Mutating a nanobody against a bacterial DUF5615 protein

The target is a bacterial DUF5615 domain-containing protein, and the sequence used here may be just one domain of it. The binding site is made mostly of loops, with a few residues from helices and strands.

Target sequence: MSVHVLVDMNLTPNWVGYFATHGIDSTHWSTVGDPAAPDTELMEWARINHAAIFTYDLDFGTALALTGAAGPSVIQLRGRDVLPSQAGSTVVKVLQKYAAEIEAGALVVIDETRLRVRILPLGD

Starting nanobody (VHH): EVQLVESGGGLVQAGGSLRLSCVASGITFGDGYIAWYRQPPGNERDWVATIFRGETEYADSVKGRFTVSRDNAKNTLYLQMNSLEPEDTATYYCWDNKNKIWGQGTLVTVSS

Folding the sequences together gives this model.
């Protein structure tokens, strides 16, 4: 997968190490920005760096309003299990399976409790 | 008014222990995402530990020495720091992700 992943403040920085063991480049927001920054700053950083944002329970309407036709893609993890030890294999499989959609611009919703993935192309 | 107030910092010798507290007012921690960060003198703020829905995670540098816990009845987050090293010297901050707020910080100085 060639898309860089920006991990939001609502997910543990340990996701970065987990992704690295699976060949996925990622950065946790706390290492590159103000933890209190608004979502628009994260979105701009991701656009500039050609990254997809990985986040927990981000408001879908807010994500669509912020990403628009220009991106970035947003990967939203929903459910109770937010740690790499719990959700990691599912998240990696989704990132690998839907890499092309994520590169083209998408809202990807991963619902751990229902084992569902929803892909909503941006800009359509 | 929403506030997080850290306490329990101070000067301690290497090998010693401290327990930090973070008391929330104007919000309730509940089972939310709450974390400890620290800022060493002259450096960036680094993640230390997280508690979320009863699950805990730690930075590699503190695993086995630090323990985060939460007392919801007191609306308080704790950080138990054991086997302190000079490299643990920092201002320690509580972070509440839901409200995107920091506490004011509490200084921990570990002398050799």
């Amino acid at each position: 997968m060639s898309v860089h992943v920006l991990v939001d403040m609502n997910l543990t920085p340990n996701w970065v190490g987990y992704f690295a063991t699976h060949g996925i480049d990622s950065t946790h927001w706390s290492t590159v920005g103000d933890p209190a920054a608004p979502d628009t700053e994260l979105m701009e950083w991701a656009r500039i760096n050609h990254a997809a944002i990985f986040t927990y329970d981000l408001d879908f309407g807010t994500a669509l309003a912020l990403t628009g036709a220009a991106g970035p893609s947003v990967i939203q993890l929903r459910g109770r299990d937010v740690l790499p030890s719990q959700a990691g294999s599912t998240v990696v499989k989704v990132l690998q399976k839907y890499a092309a959609e994520i590169e083209a611009g998408a809202l990807v919703v991963i619902d751990e409790t229902r084992l569902r993935v929803r892909i909503l192309p941006l800009g359509d | 008014e929403v506030q997080l107030v850290e306490s329990g910092g101070g000067l301690v010798q290497a090998g010693g222990s401290l327990r930090l507290s973070c008391v929330a007012s104007g919000i309730t921690f509940g089972d939310g995402y709450i974390a400890w960060y620290r800022q060493p003198p002259g450096n960036e703020r680094d993640w230390v530990a997280t508690i979320f829905r009863g699950e805990t995670e730690y930075a590699d540098s503190v695993k086995g020495r630090f323990t985060v816990s939460r007392d919801n009845a007191k609306n308080t987050l704790y950080l138990q720091m054991n086997s302190l090293e000079p490299e643990d010297t920092a201002t320690y901050y509580c972070w509440d992700n839901k409200n995107k707020i920091w506490g004011q910080g509490t200084l921990v100085t570990v002398s050799s």

Residues are numbered sequentially along each chain, not by an antibody scheme. At the start, the binder's CDR1 loop lies against target Asn10 and Leu11, while CDR3 covers target Met9, Asn10 and Pro35. CDR2 reaches target Thr12, Asn14, Tyr56 and the loop from Gly79 to Leu83.

All structures and outcomes here are computed predictions, presumably reasonable but not measured. Each round mutates the reference, meaning the best design so far, and is judged against it.

1. In CDR3, Trp95 rests on target Met9 and Pro35, and Asn97 on target Asn10. Is it true that p.Trp95Val + p.Asn97Gly would impair recognition? True: predicted recognition is poorer, so the starting design remains the reference. The variant cannot be placed reliably on the target. Shrinking both side chains probably removes useful contact surface, though their effects cannot be separated.

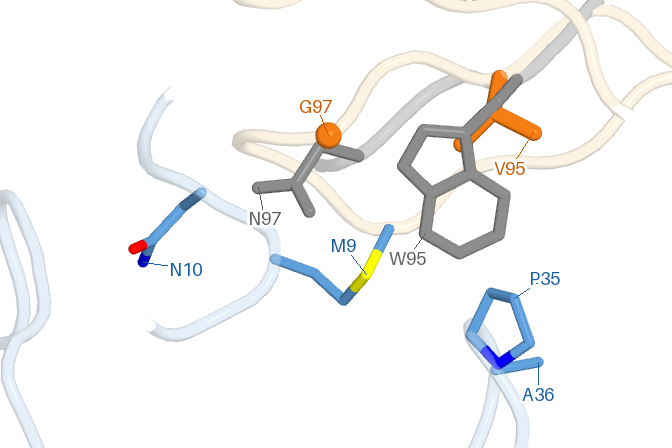
The mutations p.Trp95Val + p.Asn97Gly appear beside target Met9, Asn10, Pro35 and Ala36, with old side chains gray, new ones orange and target residues blue. Here and below, any dashes link polar atoms that lie close in one sampled model; a bond that most other predictions lack is treated as absent in the text.

2. How would p.Asn97Leu alone, replacing the amide that meets target Asn10, change the binder's engagement? It weakens predicted engagement and is dropped. No dependable pose emerges. Leucine is close to asparagine in size but cannot form side-chain hydrogen bonds, so this spot may prefer a small polar group.

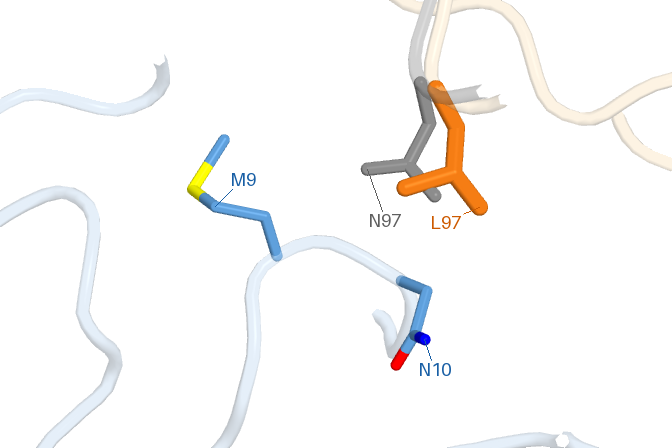
The p.Asn97Leu variant is laid onto the reference pose beside target Met9 and Asn10.

3. Tyr33 in CDR1 lies against target Asn10 and Leu11, and Phe52 in CDR2 against target Tyr56 and Val82. What does p.Tyr33Ser + p.Phe52Asn do to the strength of the complex? Nothing notable is predicted, and the reference stays. Ser33 only grazes target Asn10, while Asn52 keeps target Val82. Neither ring seems essential, although the contacts do not explain why losing them costs so little.

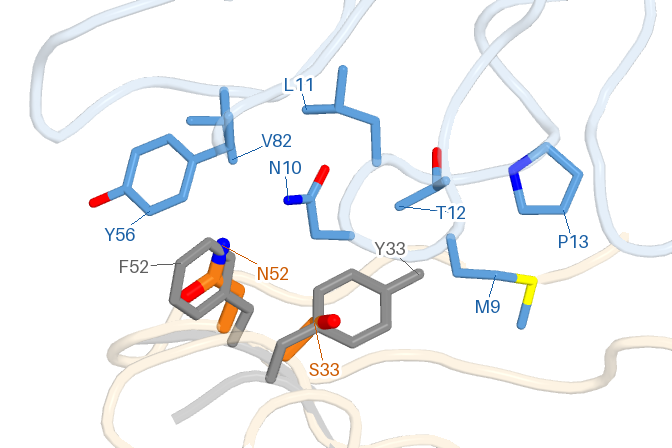
The mutations p.Tyr33Ser + p.Phe52Asn are shown with target Asn10, Leu11, Tyr56 and Val82.

4. Binder Tyr33 and Asn97 both meet target Asn10, while Lys100 in CDR3 brushes target Pro35 and Ala36. Would p.Tyr33Arg + p.Asn97Asp + p.Lys100Gln strengthen the grip? No, the modelled grip weakens, and the set is discarded. The new contacts are uncertain. Placing charges against an uncharged stretch of the target may be costly, since they must shed water without gaining an opposite charge there.

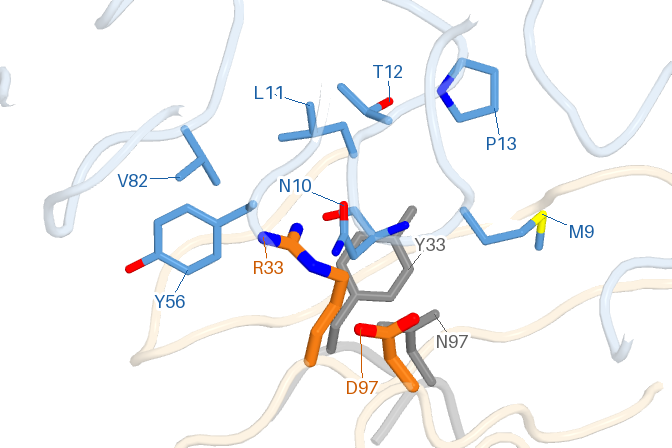
The mutations p.Tyr33Arg + p.Asn97Asp are shown with target Met9 through Pro13, Tyr56 and Val82.

5. Binder Tyr58 in CDR2 skims target Asn14, while Tyr33 and Asn97 share target Asn10. The set p.Tyr33His + p.Tyr58Leu + p.Asn97His would impair recognition: true? Yes, recognition is expected to suffer, and the reference is unchanged. With no trustworthy pose, the cause is unclear, though the result fits a preference for asparagine at binder position 97.

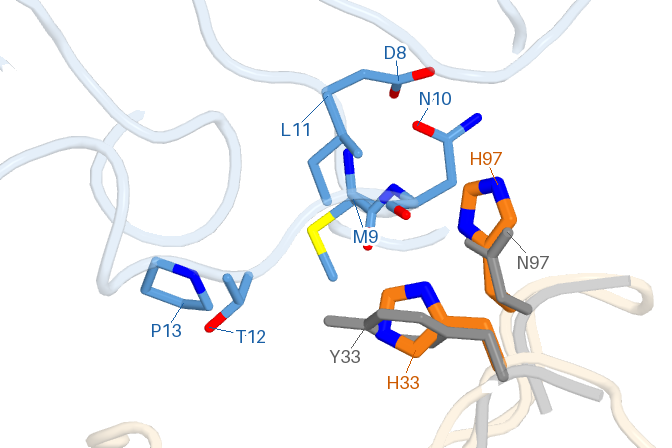
The mutations p.Tyr33His + p.Asn97His appear beside target Asp8 through Pro13.

6. In CDR2, Glu55 and Glu57 touch target Leu83, and Glu57 hydrogen-bonds to target Thr12 and Asn14. How would p.Tyr33Glu + p.Glu55Gln + p.Glu57Gln, which also removes the ring over target Asn10 and Leu11, change engagement? Computed engagement weakens, so none is kept. The binder's placement is unresolved. A neutral amide at 57 may accept hydrogen bonds less well than a carboxylate, but either accompanying mutation could be responsible.

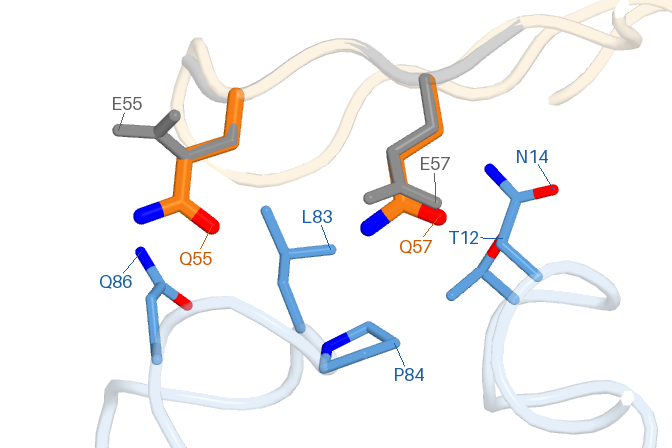
The variant carrying p.Glu55Gln + p.Glu57Gln is laid onto the reference pose near target Thr12, Asn14, Leu83 and Gln86.

7. What does p.Tyr33Gln + p.Trp95Ile do to the complex, given that the tyrosine covers target Asn10 and Leu11 and the tryptophan covers target Met9 and Pro35? It is predicted to weaken it, and the pair is set aside. No reliable contacts can be read. As in round 1, a smaller branched residue may be a poor substitute for tryptophan's broad face.

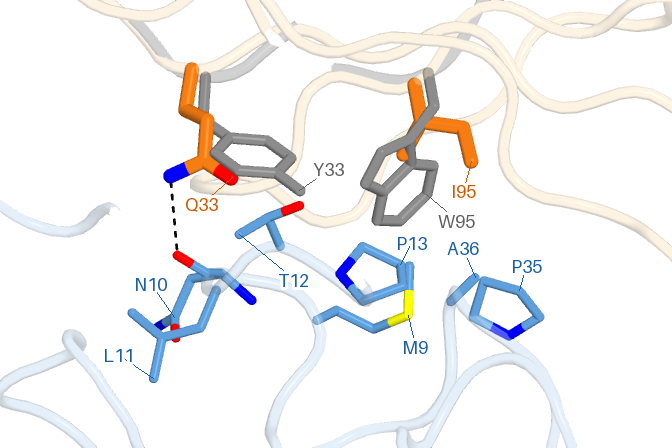
The mutations p.Tyr33Gln + p.Trp95Ile are shown with target Met9, Asn10, Leu11 and Pro35.

8. Binder Phe52 sits on target Tyr56 and Val82, Glu57 bonds to target Thr12 and Asn14, and Asn99 in CDR3 has no lasting contact. Would p.Phe52His + p.Glu57Asp + p.Asn99His strengthen the grip? Yes, predicted binding is far stronger, and this becomes the reference. His52 and Asp57 keep their predecessors' partners, and His99 still has none. Binder Trp47 gains contact with target Thr12, and binder Glu55 hydrogen-bonds to target Gln86. The shorter aspartate may hold the same bonds with less flexibility to lose, but this round alone cannot assign credit.

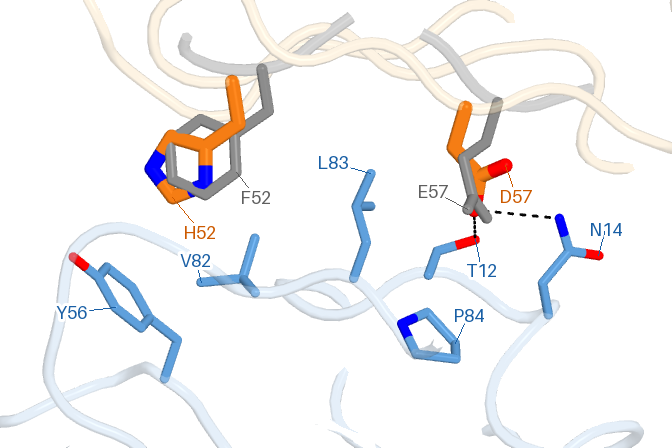
The mutations p.Phe52His + p.Glu57Asp appear with target Thr12, Asn14, Tyr56, Val82 and Leu83.

9. Binder Thr56 in CDR2 just reaches target Leu83, and Trp95 now spans target Met9, Pro35 and Ala36. Is it true that p.Thr56Trp + p.Trp95Ile would impair recognition? True, modelled recognition declines, and neither is kept. Trp56 still only grazes target Leu83, and Ile95 retains just target Pro35. Binder Tyr33 loses target Leu11, and binder Asn97 loses target Asn10. Gains elsewhere, including a salt bridge from binder Lys100 to target Asp39, apparently cannot repay the lost packing.

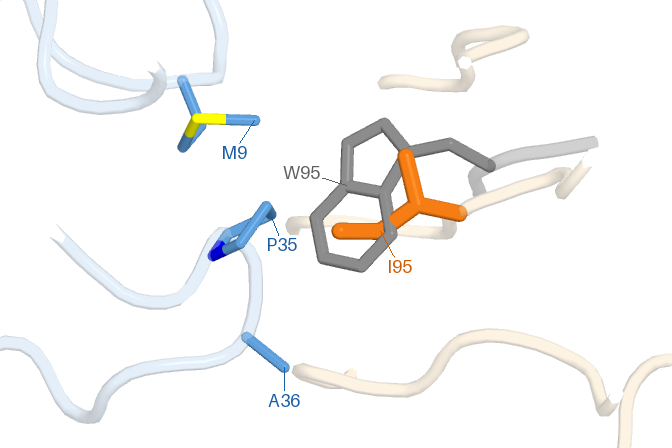
The mutation p.Trp95Ile is shown beside target Met9, Pro35 and Ala36.

10. Binder Asp57 hydrogen-bonds to target Thr12 and Asn14 and leans on target Leu83. How would the reversal p.Asp57Glu change engagement? It greatly weakens predicted engagement, so Asp57 stays. The variant has no convincing pose. Because the charge is unchanged, the extra methylene is the likely problem, which suggests that aspartate matters to the gain in round 8.

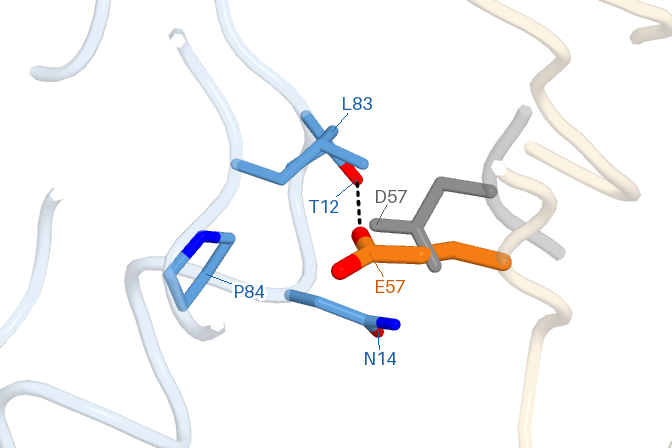
The mutation p.Asp57Glu is shown with target Thr12, Asn14, Leu83 and Pro84.

11. Binder Tyr33 now covers target Met9 through Leu11, Asp57 bonds to target Thr12 and Asn14, and Tyr58 makes a backbone hydrogen bond to that same Asn14. What does p.Tyr33Phe + p.Asp57Glu + p.Tyr58Leu do to the complex? It weakens the computed complex, and the reference holds. The hydrogen bonds at 57 and 58 survive, but Phe33 loses target Met9 and Glu57 fits less closely against target Thr12. Binder Glu55 loses its bond to target Gln86, and binder Arg53 nears the likewise positive target Arg80. The longer acid may be unsettling CDR2.

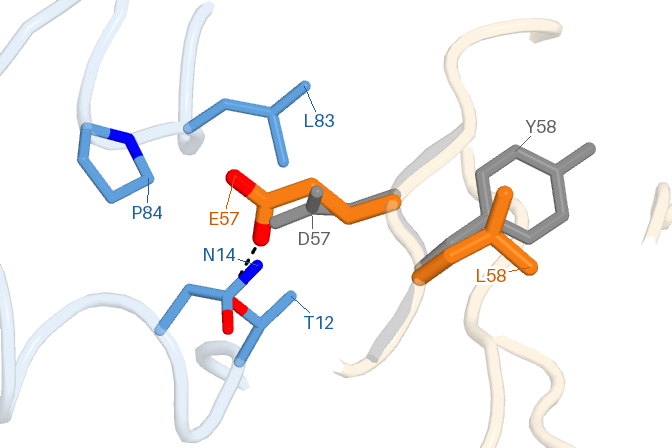
The mutations p.Asp57Glu + p.Tyr58Leu appear beside target Thr12, Asn14, Leu83 and Pro84.

12. In CDR2, His52 touches target Tyr56 and Val82, Arg53 hydrogen-bonds to that tyrosine, and Asp57 holds target Thr12 and Asn14. Would p.His52Ile + p.Arg53Tyr + p.Asp57Tyr tighten the grip? No, the predicted grip is far weaker, and all are dropped. The binder shifts, taking Ile52 to target Leu11 and Thr12, Tyr53 to target Val82 and Leu83, and Tyr33 to target His28 and Ser30. Tyr57 still bonds to target Thr12 and the Asn14 backbone, but its bulk may help push the binder out of place.

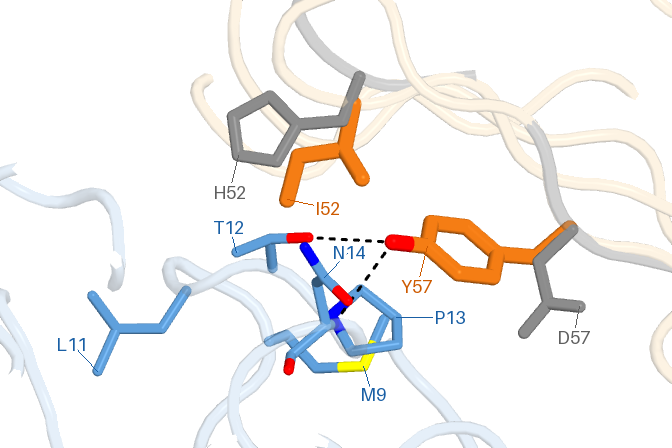
The mutations p.His52Ile + p.Asp57Tyr are shown near target Leu11 through Asn14, with the old binder laid onto the new pose.

13. Binder Tyr33 and Asn97 both contact target Met9 and Asn10, and Glu55 bonds to target Gln86. The set p.Tyr33Trp + p.Glu55Tyr + p.Asn97Ala would impair recognition: true? True, expected recognition falls sharply, and the reference stands. No pose is secure enough to interpret. Crowding by the larger rings and loss of the Asn97 amide are both plausible causes.

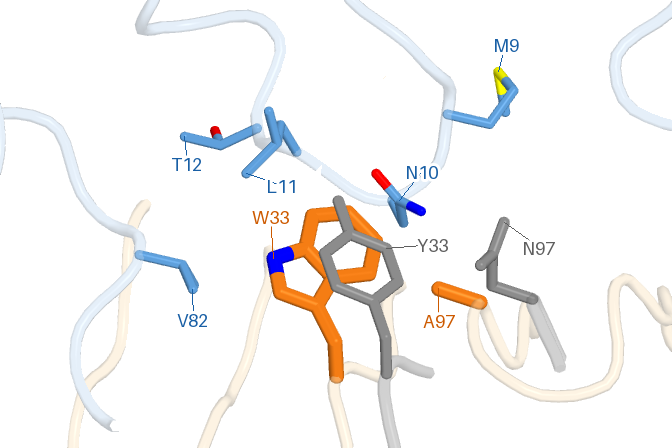
The mutations p.Tyr33Trp + p.Asn97Ala appear with target Met9 through Thr12 and Val82.

14. Binder Tyr33 lies over target Met9 through Leu11, His52 over target Tyr56 and Val82, and Glu55 bonds to target Gln86. How would p.Tyr33Ala + p.His52Tyr + p.Glu55Arg change engagement? Modelled engagement is much weaker, and nothing carries forward. Ala33 scarcely reaches target Asn10, Tyr52 keeps the same partners, and Arg55 trades target Gln86 for a salt bridge to target Asp81 and contact with Leu83. Since a small residue at 33 is tolerated in round 3, lost bulk alone seems an incomplete explanation, and the missing Gln86 bond may contribute.

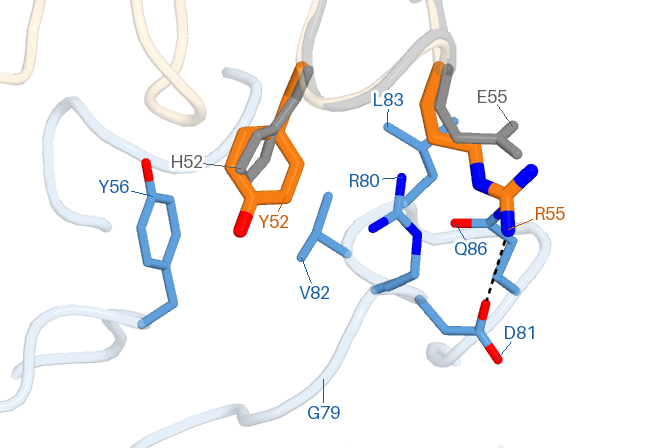
The mutations p.His52Tyr + p.Glu55Arg are shown with target Tyr56, Asp81, Val82, Leu83 and Gln86.

15. What does p.Arg53Leu, removing a CDR2 hydrogen bond to target Tyr56, do to the strength of the complex? It strengthens the predicted complex greatly and gives a new reference. Leu53 nestles against target Tyr56 and Arg80, with a backbone hydrogen bond to the latter. Binder Glu55 settles against target Gln86, while binder Trp47 leaves target Thr12. Leucine probably suits the tyrosine ring and the arginine's hydrocarbon stem, while removing a positive charge from beside another.

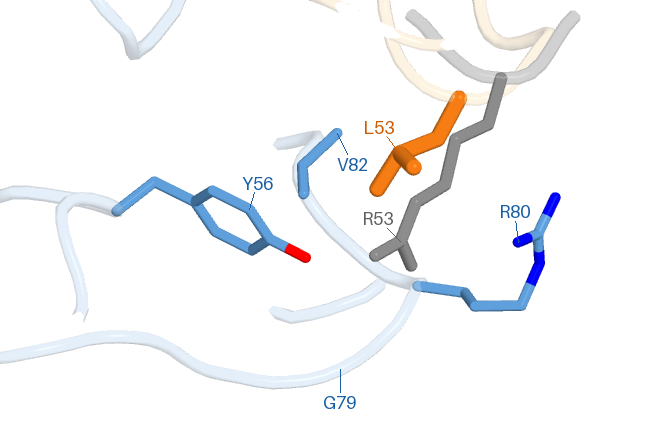
The mutation p.Arg53Leu is shown beside target Tyr56, Gly79, Arg80 and Val82.

16. Binder Thr56 brushes target Leu83, Asp57 bonds to target Thr12 and Asn14, and Asn97 meets target Met9 and Asn10. Would p.Thr56Asp + p.Asp57Glu + p.Asn97Arg strengthen the grip? No, the computed grip is far weaker, so the reference is retained. The new contacts cannot be established. Rounds 2 and 10 suggest that replacing Asn97 and lengthening Asp57 could both contribute.

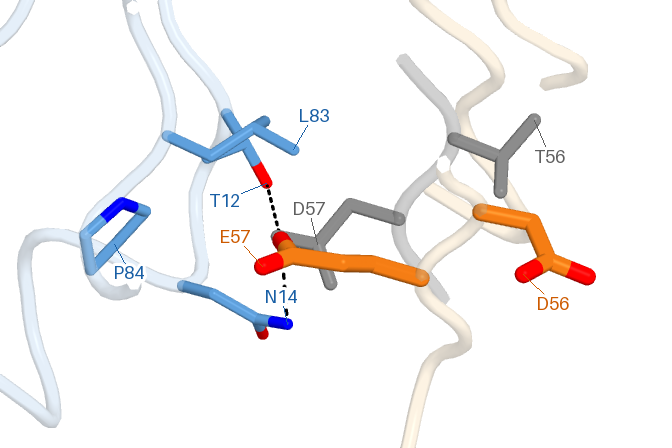
The mutations p.Thr56Asp + p.Asp57Glu appear with target Thr12, Asn14, Leu83 and Pro84.

17. Binder Tyr33 covers target Met9 through Leu11, while Glu55 touches target Leu83 and bonds to target Gln86. Is it true that p.Tyr33Leu + p.Glu55His would impair recognition? Not true: predicted recognition improves, and both are kept. Leu33 holds target Asn10 and Leu11 but not Met9, and binder Asn97 loses target Asn10. His55 preserves the glutamate's contacts and adds a hydrogen bond to the backbone of target Arg80. That bridge may explain the gain, though neither mutation is tested alone.

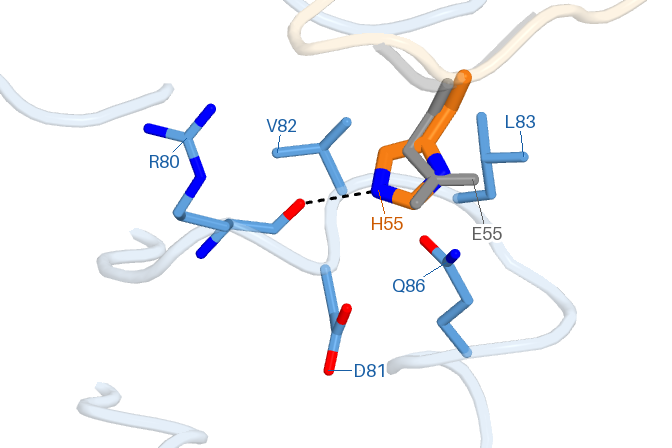
The mutation p.Glu55His is shown with target Arg80 through Leu83 and Gln86.

The best design overall comes from round 17 and is predicted to bind far better than the start. It carries p.Tyr33Leu + p.Phe52His + p.Arg53Leu + p.Glu55His + p.Glu57Asp + p.Asn99His.

Final sequence: EVQLVESGGGLVQAGGSLRLSCVASGITFGDGLIAWYRQPPGNERDWVATIHLGHTDYADSVKGRFTVSRDNAKNTLYLQMNSLEPEDTATYYCWDNKHKIWGQGTLVTVSS

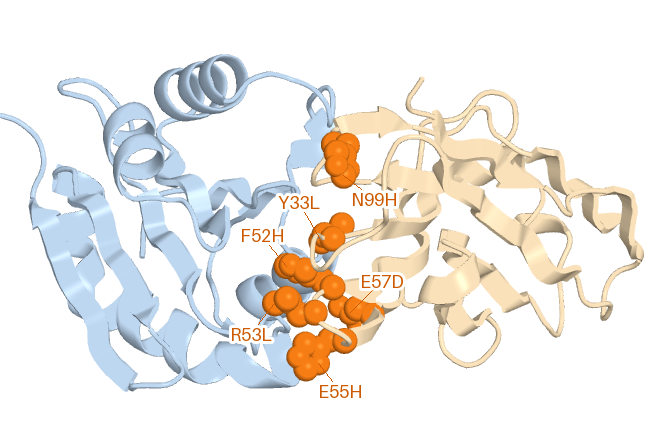
The whole final complex has the target in pale blue and the binder in pale orange, with side chains that differ from the start as orange spheres.

Against this target, the predictions favor a closely fitted CDR2. The clearest preferences, each isolated by a single mutation, are aspartate at binder position 57 to bond with target Thr12 and Asn14, and leucine at 53 against target Tyr56 and Arg80. Histidine at 52, over target Tyr56 and Val82, and histidine at 55, linking target Gln86 and the Arg80 backbone, are supported only in combination with other mutations.

In CDR3, the predictions favor a broad tryptophan at 95 over target Met9, Pro35 and Ala36, and a compact asparagine at 97. Binder position 33 need not be aromatic, as leucine serves against target Asn10 and Leu11. The binder's framework adds Trp47 on target Pro13 and Asn14, Tyr37 on target Ser30 and Trp102 on target Pro35, all untested by mutation. The predictions argue against longer side chains at 57, positive charge at 53, shrinking Trp95 and replacing Asn97, and a new salt bridge is no assurance of better predicted binding.